User: The target is small ubiquitin-related modifier from Plectus sambesii: MSQSSEEVDKKPLKAINTDGPPSESKEDKSLTLKVKDQNGVELTFRYKKTATLHKLFDYYCEQMNFSAALVRFIYDGVHILAKQTPEELNLKDGDVIEVFARQDGGGRHYY

The starting nanobody, numbered sequentially rather than by an antibody scheme, is: QVQLVESGGGLVQPGRSLRLSCAASGYPVSDYINAWYRQAPGKQRELVASIVSDDMLAYADSVKGRFTISRDNGKNTVYLQMNSLKPEDTAVYYCNVNRSSYWGQGTQVTVSS

Expert: All structures and effects here come from computation, not experiment.

User: Binder D31 in CDR1 grazes target K14 and A15, and V52 in CDR2 rests on target Y59. Determine whether predicted binding rises after D31L with V52A.

Expert: No, it falls sharply, with no reliable placement on the target. Alanine may be too small to cover the tyrosine, but either substitution could be responsible.

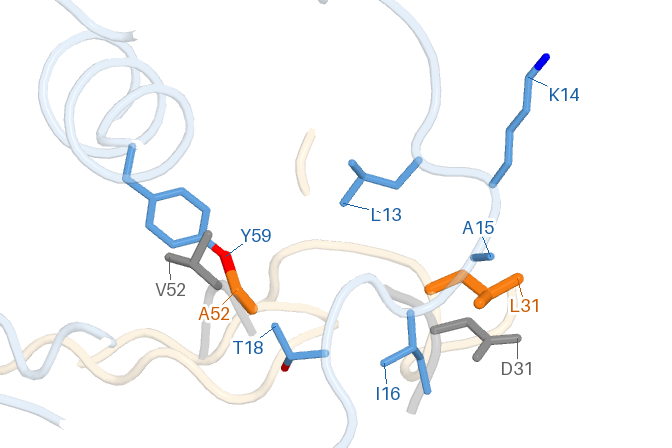
D31L and V52A near target K14, A15 and Y59, with old side chains gray, new ones orange and target residues blue. Here and below, any dashes link polar atoms that lie close in one sampled model; a bond that most other predictions lack is treated as absent in the text.

User: In CDR2, L57 touches target R46 and pairs with its backbone, while A58 meets target F45 and Y59. Would L57I with A58G disrupt predicted binding?

Expert: Yes, severely, leaving no dependable pose. Glycine may loosen the strand and leave those rings uncovered, though isoleucine's part cannot be separated.

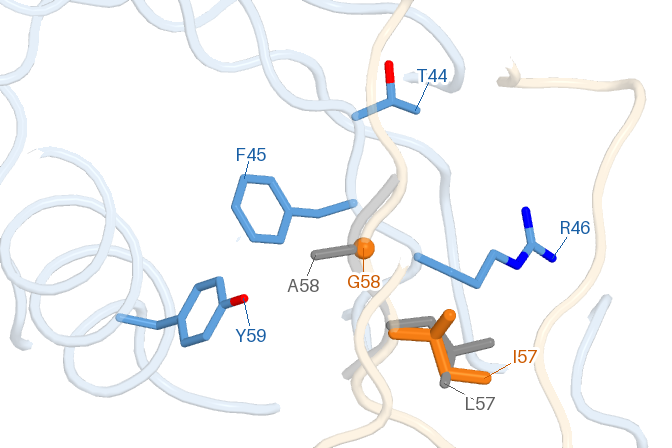
L57I and A58G beside target F45, R46 and Y59.

User: R99 in CDR3 packs against and hydrogen-bonds to target E62 and Q63, forming a salt bridge with E62. Is predicted binding diminished in the R99W variant?

Expert: No, it is enhanced, making this the current lead. The pose shifts: W99 lies against target Y59, E62 and Q63, still hydrogen-bonding to Q63, and binder S50 also reaches that tyrosine. Broad ring packing on this helix apparently outweighs the salt bridge.

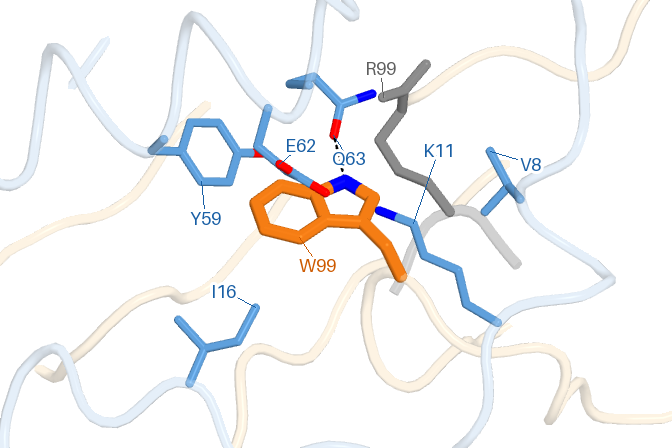
R99W with target Y59, E62 and Q63.

User: In the current lead, Y27 in CDR1 and Y102 in CDR3 both lean on target L13. Determine whether predicted binding rises after Y27V with Y102Q.

Expert: No, it drops steeply. The binder moves, and neither new residue holds a contact. Losing aromatic cover over the leucine may matter, though the two effects are entangled.

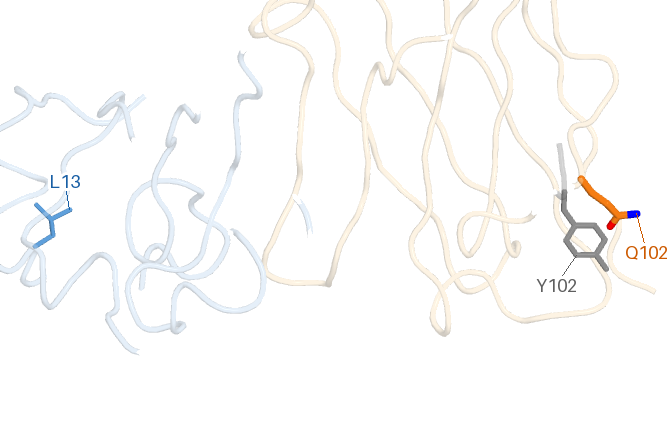
Y102Q near target L13.

User: S100 in CDR3 only brushes target V8, D9 and L13. Would S100E disrupt predicted binding?

Expert: Yes, badly, and no convincing complex forms. There may be little room for a longer side chain, and target D9 could also repel the acid.

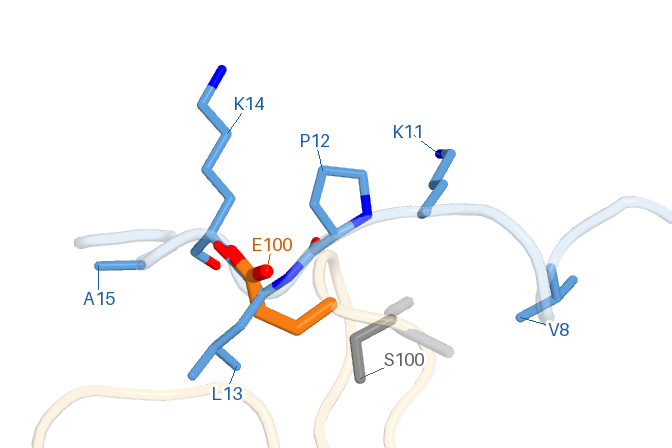
S100E near target V8, K11 and L13.

User: S53 in CDR2 has just a faint contact with target D19. Is predicted binding diminished in the S53D variant?

Expert: No, it improves, and this candidate becomes the current lead. D53 forms a salt bridge with target K55, so pairing with that helix lysine probably explains the gain.

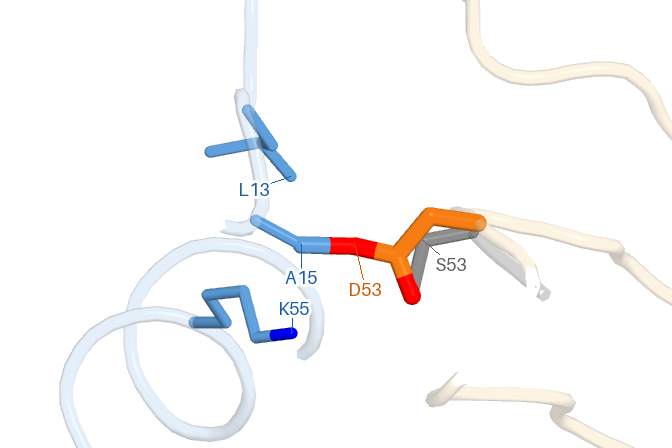
S53D with target L13, A15 and K55.

User: M56 in CDR2 nestles among target F45, Y47, K55, L56 and Y59. Determine whether predicted binding rises after M56E.

Expert: No, it falls heavily, with no trustworthy pose. This pocket between strand and helix is largely hydrophobic, and burying a charge there is likely costly despite the nearby lysine.

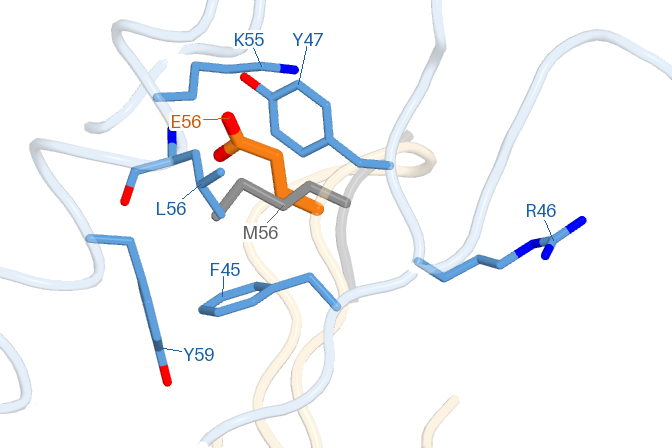
M56E among target F45, Y47, K55, L56 and Y59.

User: Binder Y102 now sits against target E6 and V8. Would Y102E disrupt predicted binding?

Expert: Yes, greatly. E102 finds no stable contact, the pose shifts, and binder W99 stops packing on target Q63. Losing the ring may unsettle CDR3.

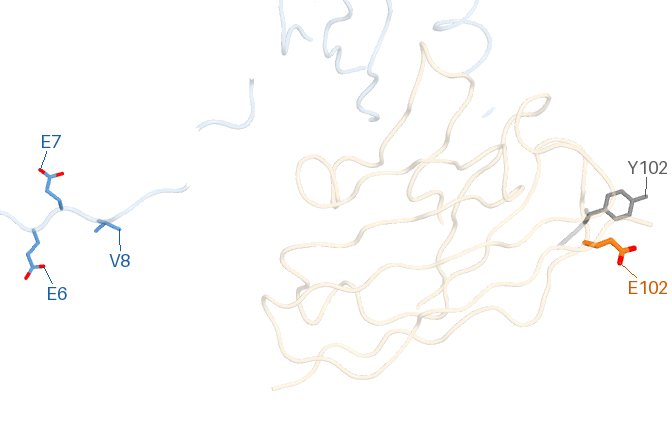
Y102E near target E6, E7 and V8.

User: Is predicted binding diminished in the Y102K variant, which replaces that same tyrosine beside target E6 and V8?

Expert: Yes, much diminished. K102 has no lasting partner, the binder shifts, and its I33 leaves target Y59. Both charges fare poorly, which suggests the missing ring matters more than repulsion.

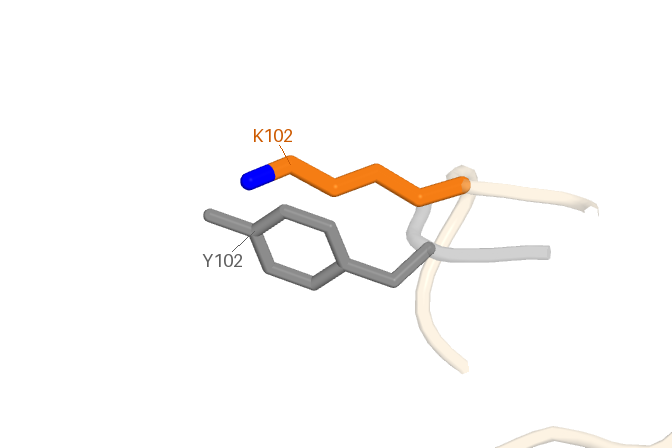
Y102K, with no target residue near enough to draw.

User: Binder S100 now skims only target D9. Determine whether predicted binding rises after S100L.

Expert: No, it drops sharply, and the binder cannot be placed reliably. Since leucine and glutamate both do this, the loop probably needs a small residue here.

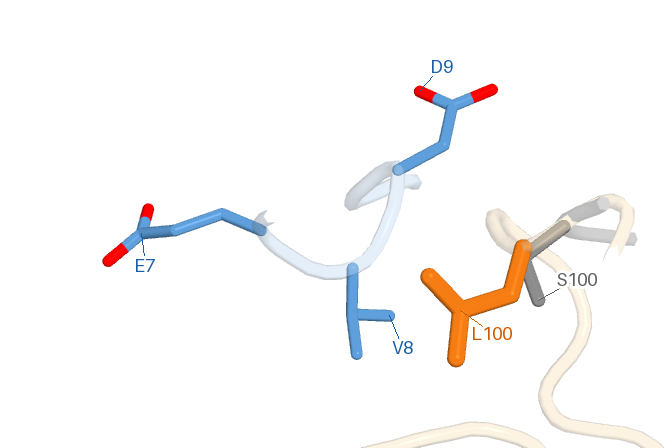
S100L near target E7, V8 and D9.

User: Would Y102F disrupt predicted binding, given the tyrosine's contacts with target E6 and V8?

Expert: No, binding looks about the same, and the current lead stays. F102 also lacks a steady target contact, so contacts alone do not explain this position. The ring may support the nanobody's own loop, with the hydroxyl dispensable.

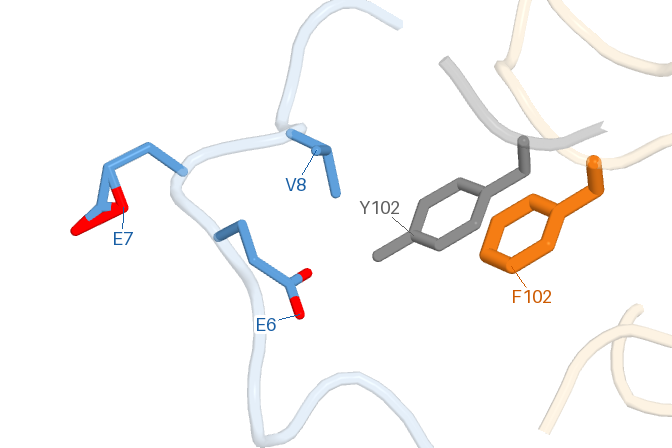
Y102F near target E6, E7 and V8.

User: Binder D53 holds the salt bridge to target K55. Is predicted binding diminished in the D53L variant?

Expert: Yes, drastically, with no credible pose. Leucine cannot pair with the lysine. Serine allowed a complex without that bridge, so greasy bulk probably adds its own penalty.

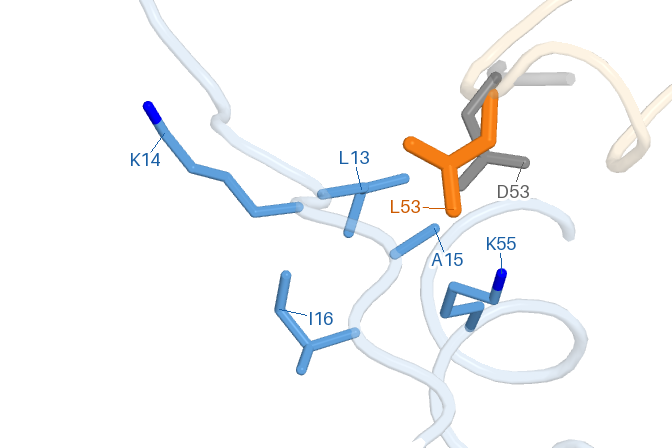
D53L near target L13, I16 and K55.

User: In CDR2, S50 packs on and hydrogen-bonds to target Y59. D55 packs on target K48, with a salt bridge and a backbone hydrogen bond. Determine whether predicted binding rises after S50A with D55P.

Expert: No, it falls far, and no dependable arrangement emerges. Alanine lacks the hydroxyl, while proline lacks the charge and constrains the backbone. Either could be to blame.

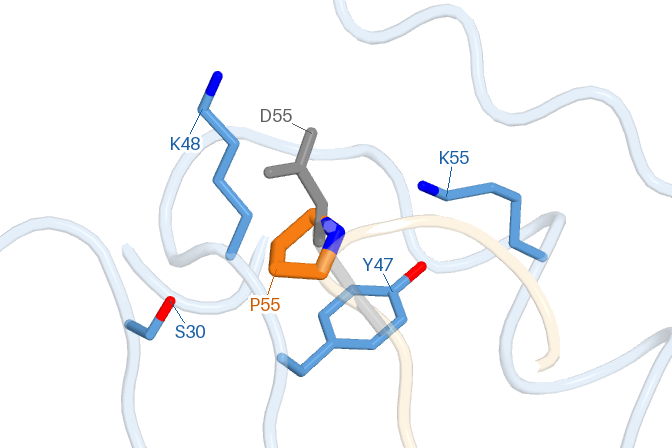
D55P near target Y47, K48 and K55.

User: Binder D55 has those links to target K48, and A58 touches target F45 and Y59. Would D55W with A58V disrupt predicted binding?

Expert: No, it enhances binding, and the pair joins the current lead. W55 gives up the salt bridge but keeps the backbone bond, spreading over target Y47, K48, A51 and K55. V58 adds target L43 to its contacts, while binder W99 loses its packing on target Q63. Extra nonpolar burial probably helps, though neither substitution can be credited alone.

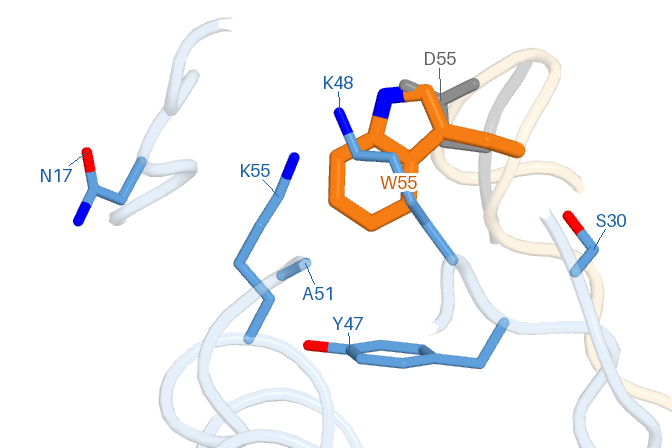
D55W against target Y47, K48, A51 and K55.

User: Binder V58 fits against target L43, F45 and Y59. Is predicted binding diminished in the V58I variant?

Expert: Yes, greatly. I58 touches the same residues, but the pose shifts, and binder W99 packs on target Q63 again. These contacts do not explain the drop; the extra carbon may overfill a snug site.

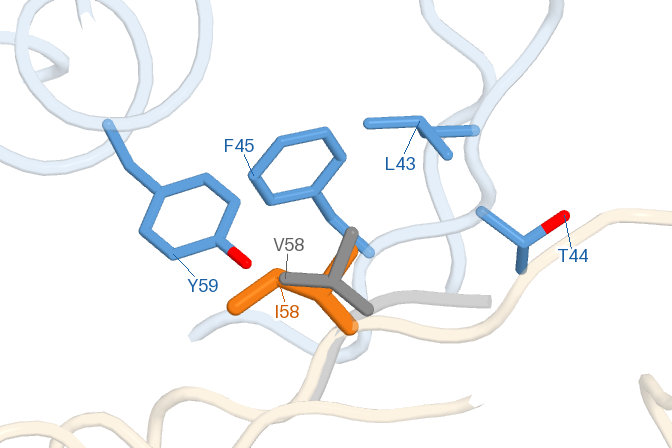
V58I beside target L43, F45 and Y59.

User: Binder D53 pairs with target K55, and S101 in CDR3 hardly reaches target E7. Determine whether predicted binding rises after D53R with S101E.

Expert: No, it falls steeply. R53 merely grazes target I16 and T18, while E101 packs on target K10 and hydrogen-bonds to its backbone. In the shifted pose, binder Y27 and V97 meet target L13 and W99 packs on target Q63, but binder W55 and L57 lose their packing on target K48 and R46. Reversing the charge beside target K55 is a plausible cause, though not isolated.

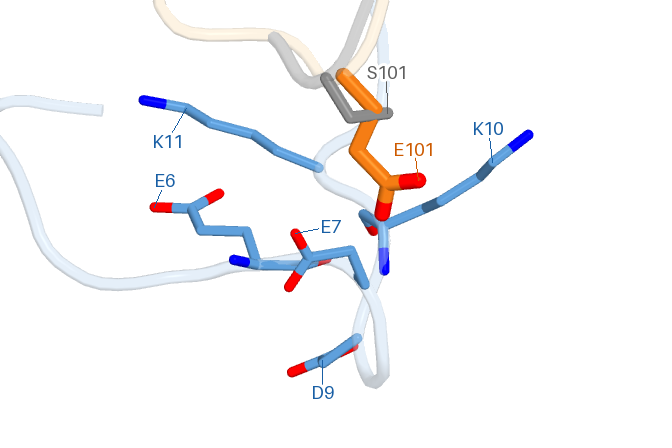
S101E near target E7, D9 and K10.

User: Which design is best overall?

Expert: The one carrying S53D, D55W, A58V and R99W, predicted to bind far better than the start: QVQLVESGGGLVQPGRSLRLSCAASGYPVSDYINAWYRQAPGKQRELVASIVDDWMLVYADSVKGRFTISRDNGKNTVYLQMNSLKPEDTAVYYCNVNWSSYWGQGTQVTVSS

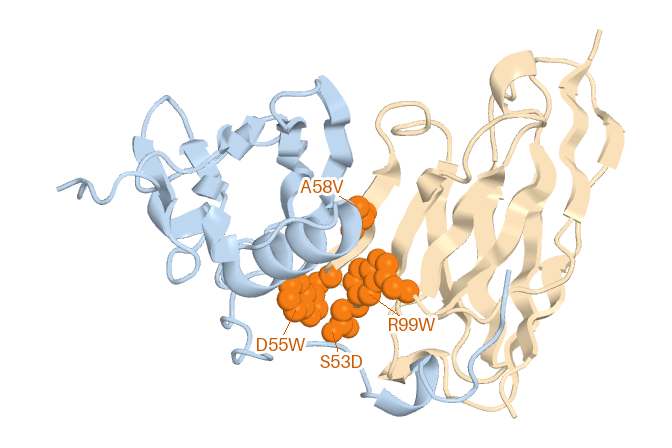
The final complex, target pale blue and binder pale orange, with changed side chains as orange spheres.

User: What does this target want from a binder?

Expert: The predictions favor an edge-to-edge strand pairing, with binder W55, L57, Y59 and D61 making backbone hydrogen bonds to target K48, R46, T44 and E42. Between that strand and the helix, the target's hydrophobic surface suits methionine at binder position 56 and a compact valine at 58, the latter favored together with tryptophan at 55. On the helix, the predictions prefer binder D53 opposite target K55, and binder W99 against target Y59 and E62, hydrogen-bonded to Q63. Binder S50 and V52 also cover that tyrosine. CDR3 does best with a small residue at 100 and an aromatic ring at 102.

The predictions disfavor an acid at binder position 56, leucine at 53, isoleucine at 58, larger side chains at 100 and either charge at 102. Arginine at 53, proline at 55 and glycine at 58 also look risky, though each appears only alongside another substitution.